A binder for this site on a GNAT family N-acetyltransferase from Clostridia faces a mixed chemical surface. The strands present aromatic and aliphatic side chains among polar backbone groups, while the neighbouring helix mixes nonpolar residues with charged ones. The problem is to cover the greasy parts without leaving polar groups cut off from water and unpaired.

Target sequence: MNIRFAEIKDRELLISYDKHISKEEMRNIIQQSRIILVEDHNQFVGWLRYNLFWDHTPFINMLYILEEYRGKGFGRQVVEFWENEMRPQEASV

Starting minibinder: SEEEELKALRRMILDVIKAMKEESEGNDDARFFFEVFLRRMGVPDPDDDEIEAKLATIDSVENLKELLKNAVIARSLILRIIKEDEEAQ

The predicted pose of the binder on its target:
């Protein structure tokens, strides 16, 4: 299992699944590190998308795990990865 | 009035949060996600009094509207988690 921030190479894949996002907007979102991918044995499993709200408070906008990968703990693991990534800013106070 | 709008928005947000709390009971993944939402809102303990106290500190109509939007999104994700777990049975 691999959890990582999306890169530009992932744009076409993400557009095929997250149909509410235009091609231009997807590129911007990826460049802003707003999407985290989940892969297992080199297969796409799902993604988490978040946005910043108020004074840079992150909230999850989308969490989706492909049907064949549900019930295996991938969703919890990507949220835990995301929460850990958001916490370093608090720890540096 | 702006004061009445603030009170109405806080009540709507509270209603959504209470629904999330009830809906997430009995599903560990949904409960985990609900608690993540509350932590991002600044309420680390899912206590109704603490949720209400936090909402009372928000005096901006714009900020309450954005919080309501995020609460509705979070509830939709919780309901999806519950449905997905039921389908995995």
């Amino acid at each position: 299992m691999n959890i990582r921030f999306a890169e530009i190479k992932d744009r076409e894949l993400l557009i095929s699944y997250d149909k509410h996002i235009s091609k231009e907007e997807m590129r911007n979102i990826i460049q802003q590190s707003r999407i985290i991918l989940v892969e297992d044995h080199n297969q796409f499993v799902g993604w988490l998308r978040y946005n910043l709200f108020w004074d840079h408070t992150p909230f999850i906008n989308m969490l989706y795990i492909l049907e064949e990968y549900r019930g295996k703990g991938f969703g919890r693991q990507v949220v835990e990865f995301w929460e850990n990534e958001m916490r370093p800013q608090e720890a540096s106070v | 009035s702006e004061e009445e709008e603030l009170k109405a928005l806080r009540r709507m947000i509270l209603d959504v949060i209470k629904a999330m709390k009830e809906e997430s009971e009995g599903n560990d993944d949904a409960r985990f996600f609900f608690e993540v939402f509350l932590r991002r809102m600044g309420v680390p303990d899912p206590d109704d009094d603490e949720i209400e106290a936090k909402l009372a500190t928000i005096d901006s109509v714009e900020n309450l509207k954005e919080l309501l939007k995020n609460a509705v999104i979070a509830r939709s994700l919780i309901l999806r988690i519950i449905k997905e777990d039921e389908e995995a049975q």

All structures and binding outcomes here are computed predictions, not measurements. Mutations are in the binder, and each mutant is built on and compared with the running best, initially the starting design.

## Mutant 1: F37D+R40K

In binder helix 2, F37 rests on target F59, while R40 lies against target P58, F59 and W82 and pairs with E90. Would F37D+R40K make the binder better?

Result: Probably not; it looks worse and is dropped. The binder cannot be placed reliably, so its contacts are unknown. A carboxylate beside target F59 may be costly, but neither mutation is isolated.

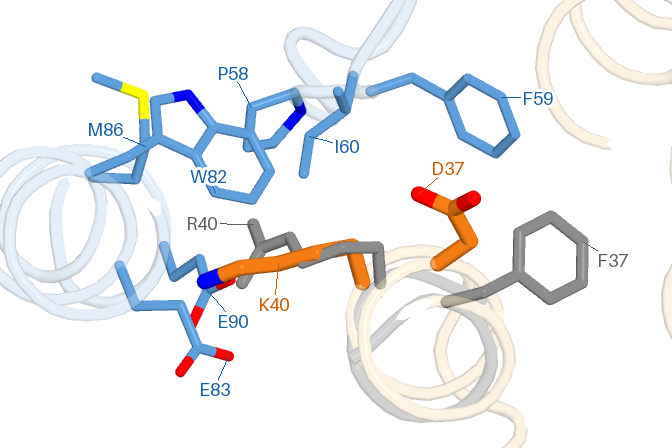
F37D+R40K near target P58, F59, W82 and E90, with old side chains gray, new ones orange and target residues blue. Each close-up shows one of several predicted models, with close polar atoms joined by dashes; the discussion ignores those that don't recur across predictions.

## Mutant 2: E84W

Binder E84, in helix 4, forms a salt bridge with target R70. Is E84W likely to hurt the interaction?

Result: No, it should help greatly, and it becomes the running best. The tryptophan lies across target L63, Y64, I65 and R70. Binder L77 and I81 also reach target M62 and L63, although binder I58 leaves target W54. Burying a broad ring plausibly repays more than an exposed ion pair.

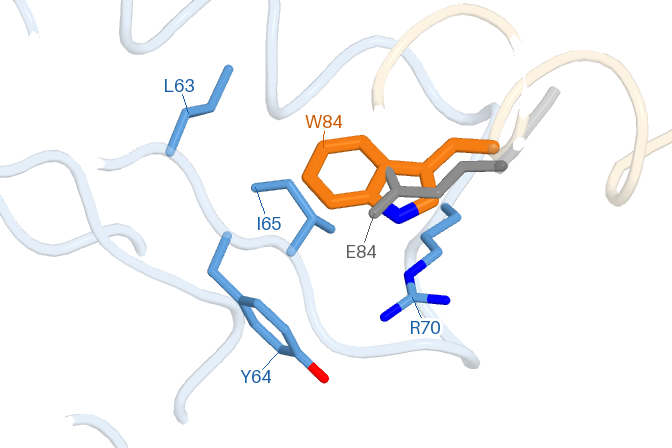
E84W beside target L63, Y64, I65 and R70.

## Mutant 3: N70V

Binder N70, in helix 4, sits against target F59. Would ordering N70V give a better binder?

Result: Yes, a better binder is predicted, and N70V is kept. Valine touches the same ring, so the gain may come from removing a short polar amide from an aromatic surface.

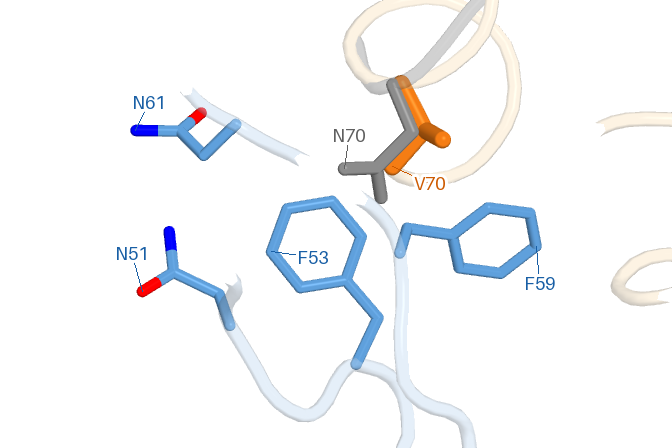
N70V with target F53, F59 and N61.

## Mutant 4: V36I+I73L

Binder V36, in helix 2, nestles among target V79, W82 and E83, and binder I73, in helix 4, meets target N61. Would V36I+I73L improve the binder?

Result: Probably not; it looks far worse and is dropped. Binder I36 retains only target W82, and L73 merely grazes target N61, though binder R40 gains target E83 and M86. Both swaps preserve chemistry, suggesting that shape matters at one or both positions.

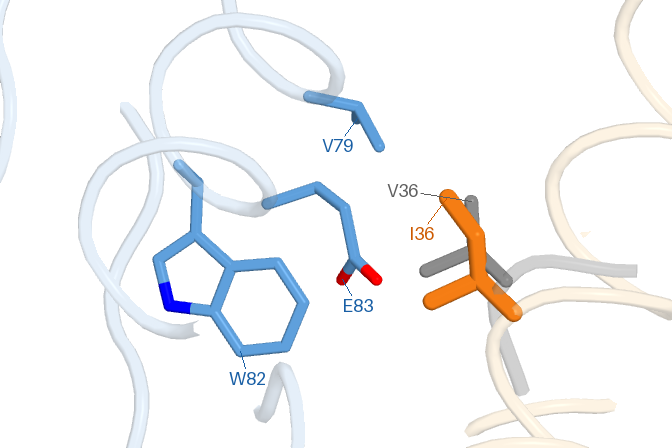
V36I among target V79, W82 and E83.

## Mutant 5: F32T

Binder F32, in helix 2, covers target R76, V79 and E80. Is F32T likely to weaken the interaction?

Result: No, it probably stays about the same, and F32 remains. Threonine loses target V79 but keeps the other two, while binder R39 and R40 gain contacts with target E83. The ring seems dispensable.

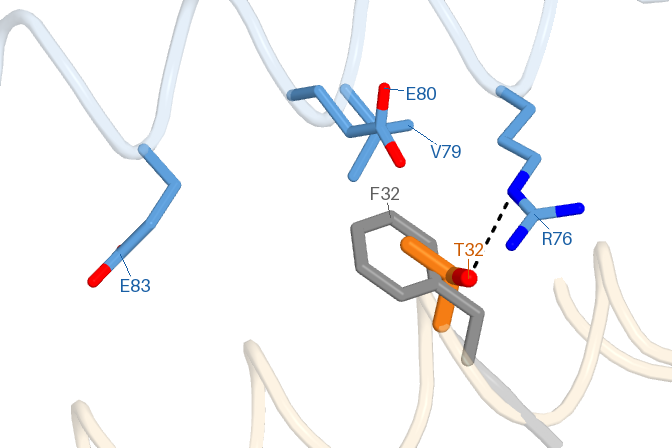
F32T facing target R76, V79 and E80.

## Mutant 6: M41L

Binder M41, in helix 2, only brushes target F59 and V93. Would ordering M41L give a better binder?

Result: No, an equivalent one is expected, so the running best stands. Leucine still skims target F59, and binder K54 loses target V93. Such marginal contacts probably contribute little.

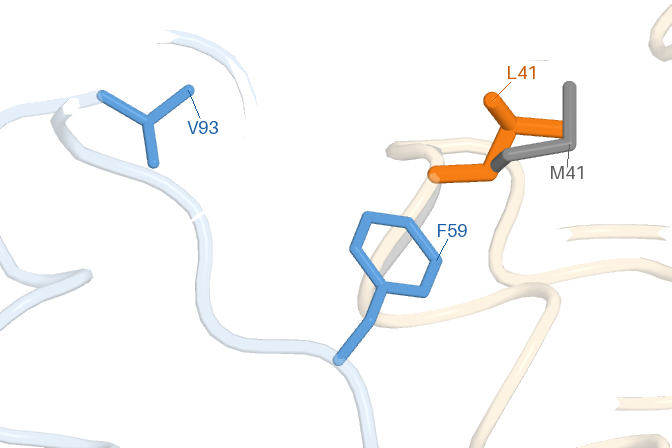
M41L near target F59 and V93.

## Mutant 7: F37Y+E66R+I73M+I81E

Binder F37, I73 and I81 touch target F59, N61 and L63 respectively, and binder E66 grazes target F53. Would F37Y+E66R+I73M+I81E make the binder better?

Result: Probably not; it looks worse and is set aside. Binder Y37, R66 and M73 keep their partners, but E81 has none, and binder W84 loses target L63 and Y64. Binder F33 also shifts off target I60. The charge at 81 may loosen that end of helix 4, though any of the four could contribute.

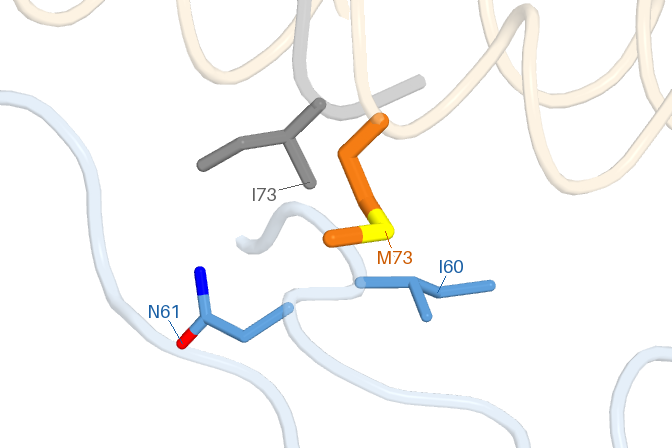
I73M beside target I60 and N61.

## Mutant 8: R40S+V70A+R80Q+D85E

Binder R40 touches target P58, F59 and W82, and binder V70 shares F59. Binder R80 hydrogen-bonds to the target L63 backbone, while D85 brushes target G71. Is R40S+V70A+R80Q+D85E likely to hurt?

Result: No, binding probably stays about the same, and none is kept. Serine retains only target F59, alanine touches target F53 and F59, glutamine preserves the hydrogen bond, and glutamate has no steady partner. New contacts from binder E66 and L67 may offset the losses.

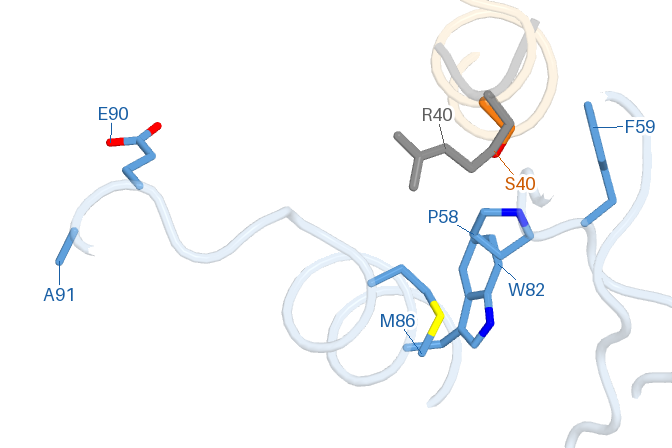
R40S with target P58, F59 and W82.

## Mutant 9: I73F

Binder I73 rests on N61 in a target strand. Would ordering I73F give a better binder?

Result: No, a far worse one is predicted, and I73 stays. The ring reaches target I60, N61 and M62, but binder V36, L77 and I81 lose target W82, I60 and L63 respectively. Its bulk probably displaces the surrounding interface.

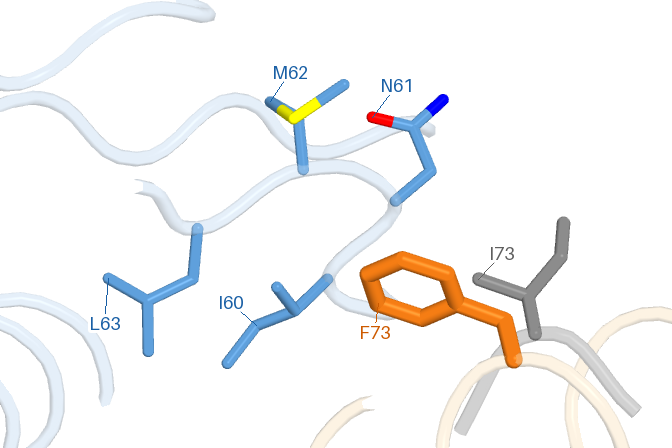
I73F against target I60, N61 and M62.

## Mutant 10: V70R

Binder V70 leans on target F59. Would V70R improve the binder?

Result: Probably not; it looks unchanged, and valine stays. Arginine lies along target F53 and F59 and hydrogen-bonds to N61. Its long carbon stem may stand in for valine while its tip finds a polar partner.

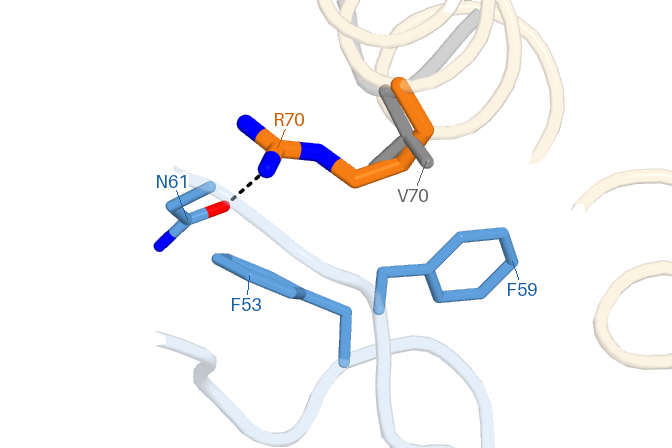
V70R with target F53, F59 and N61.

## Mutant 11: R40M+N63K

Binder R40 contacts target P58, F59 and W82, and binder N63, in helix 4, touches target W54. Is R40M+N63K likely to hurt the interaction?

Result: No, it should help, and both join the running best. Methionine settles against target F59, W82 and E83. Lysine keeps target W54, adding a backbone hydrogen bond to it and a salt bridge to target D55. Less charge among the aromatics, the new polar bonds, or both could explain the gain.

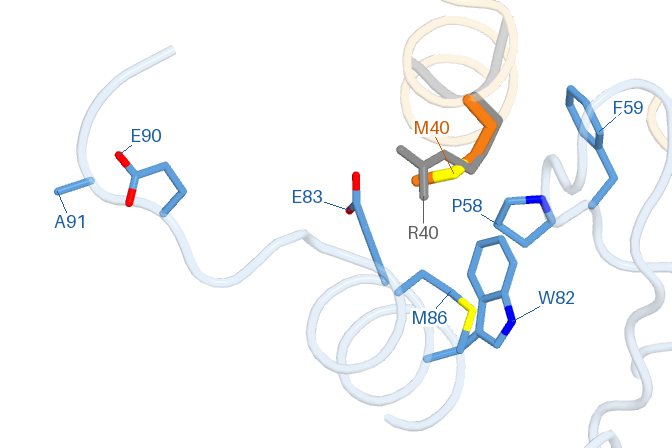
R40M among target P58, F59, W82 and E83.

## Mutant 12: G26D+M41I+K69H+S76R

Binder M41 skims target F59. Binder G26, in a loop, and K69 and S76, in helix 4, have no steady target partner. Would ordering G26D+M41I+K69H+S76R give a better binder?

Result: Yes, a better one is predicted, and all four are carried forward. Isoleucine meets target F53, the other three stay out of contact, and binder F37 and E66 lose target F59 and F53 respectively. The contacts do not clearly explain the gain.

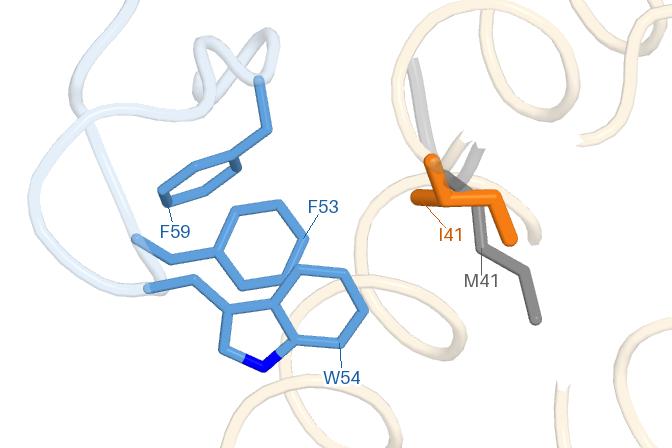
M41I near target F53, W54 and F59.

## Mutant 13: F33W+L77M

Binder F33, in helix 2, bridges target I60 and V79, and binder L77, in helix 4, also touches I60. Would F33W+L77M make the binder better?

Result: Probably not; it looks far worse and is dropped. Tryptophan keeps both partners, methionine moves to target M62 and L63, and binder M40 and I81 lose target P58 and L63 respectively. The larger ring may wedge the surfaces apart.

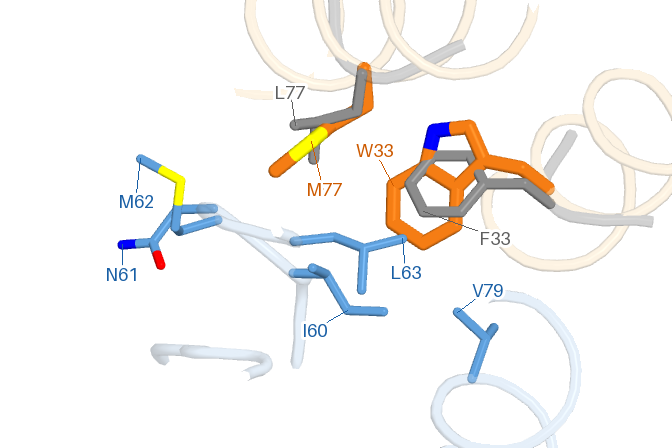
F33W+L77M with target I60, M62, L63 and V79.

## Mutant 14: F33W+L67F

Binder F33 touches target I60 and V79, while binder L67, in helix 4, covers target F53 and W54. Is F33W+L67F likely to hurt?

Result: Yes, it likely hurts badly, and neither is kept. Binder F67 holds only target W54. Tryptophan keeps its partners, but binder M40 and I81 again lose the same contacts. The repetition points to F33W, although it is not tested alone.

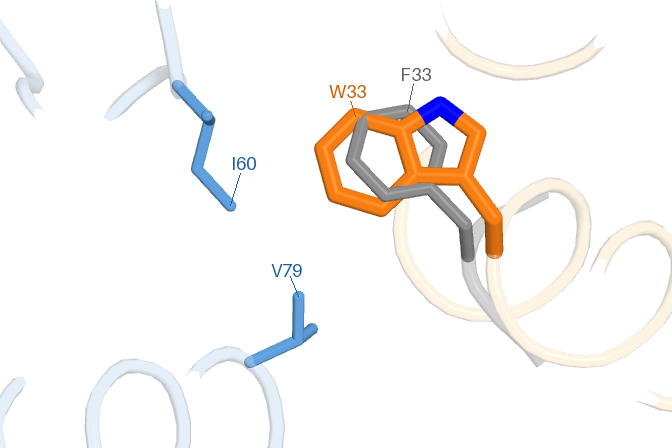
F33W beside target I60 and V79.

## Mutant 15: V16I+L77N

Binder V16, in helix 1, has no lasting target contact, and L77 rests on target I60. Would ordering V16I+L77N give a better binder?

Result: No, an equivalent one is predicted, and the running best stands. Binder I16 stays out of contact, asparagine hydrogen-bonds to the target I60 backbone, and binder F33 gains target L63. These gains may replace the lost leucine packing.

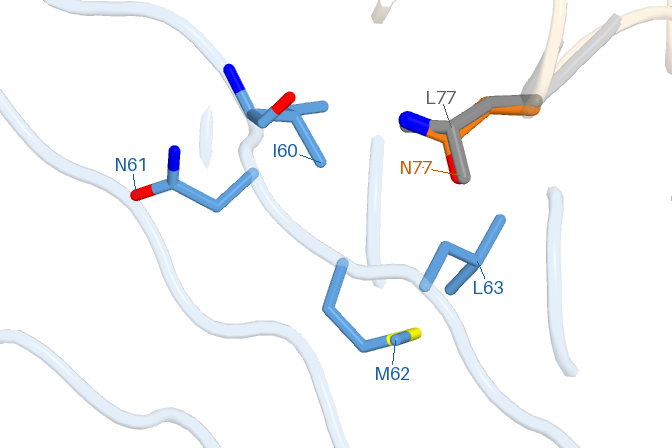
L77N alongside target I60 through L63.

## Mutant 16: L77N

Binder L77 still lies against target I60. Would L77N alone improve the binder?

Result: Probably not; it looks unchanged, and leucine stays. The same hydrogen bond and binder F33 contact appear, suggesting that V16I masks neither a gain nor a loss.

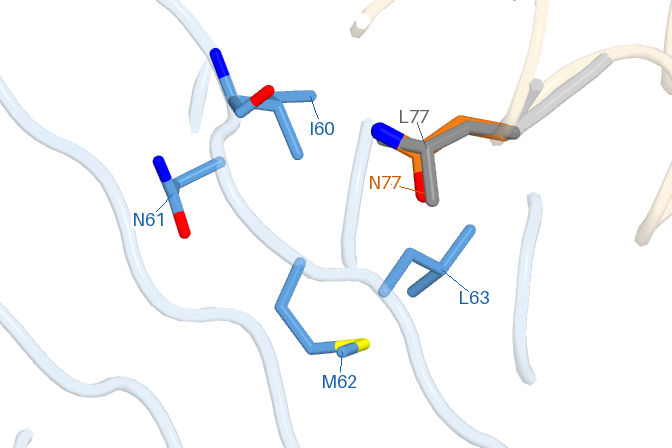
L77N with target I60, N61, M62 and L63.

## Mutant 17: D29R+M40L+I58V+L77E

Binder D29, in helix 2, grazes target R76, and M40 touches target P58, W82 and E83. Binder loop residue I58 meets target W54, and L77 meets target I60. Is D29R+M40L+I58V+L77E likely to hurt?

Result: Yes, it likely hurts severely and is dropped. No dependable binding arrangement emerges. Repulsion from target R76 and a carboxylate beside target I60 are plausible causes, but the four mutations cannot be separated.

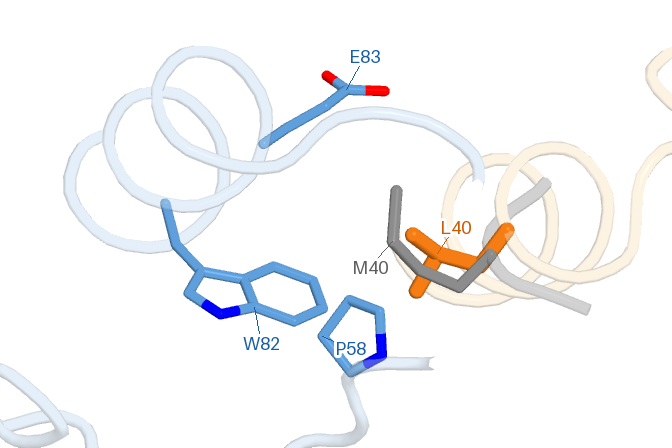
M40L near target P58, W82 and E83.

## What this target wants

The overall best is mutant 12, predicted to be far better than the start. It carries G26D+R40M+M41I+N63K+K69H+N70V+S76R+E84W.

Final sequence: SEEEELKALRRMILDVIKAMKEESEDNDDARFFFEVFLRMIGVPDPDDDEIEAKLATIDSVEKLKELLHVAVIARRLILRIIKWDEEAQ

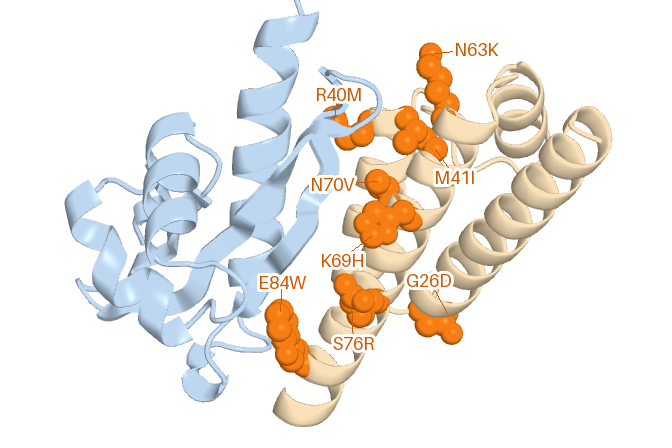
The final complex, with the target pale blue, the binder pale orange and side chains that differ from the start as orange spheres.

The predictions favor closely fitted, largely nonpolar contacts from binder helices 2 and 4. The clearest gain is tryptophan at 84, spanning target L63, Y64, I65 and R70. At binder 70, valine beats asparagine against target F59, and arginine does about as well as valine. Binder M40 by target W82, K63 by target W54 and I41 by target F53 are favored, though only as parts of combinations.

The predictions also favor keeping binder F33, V36 and I73 at their present size and shape. Avoid phenylalanine at 73 and probably tryptophan at 33. Acidic residues at binder 37, 77 or 81 are suspect, although each appears only alongside other mutations. Neutral polar side chains look tolerable in places, namely threonine at 32 and asparagine at 77, where the target backbone supplies a hydrogen-bond partner.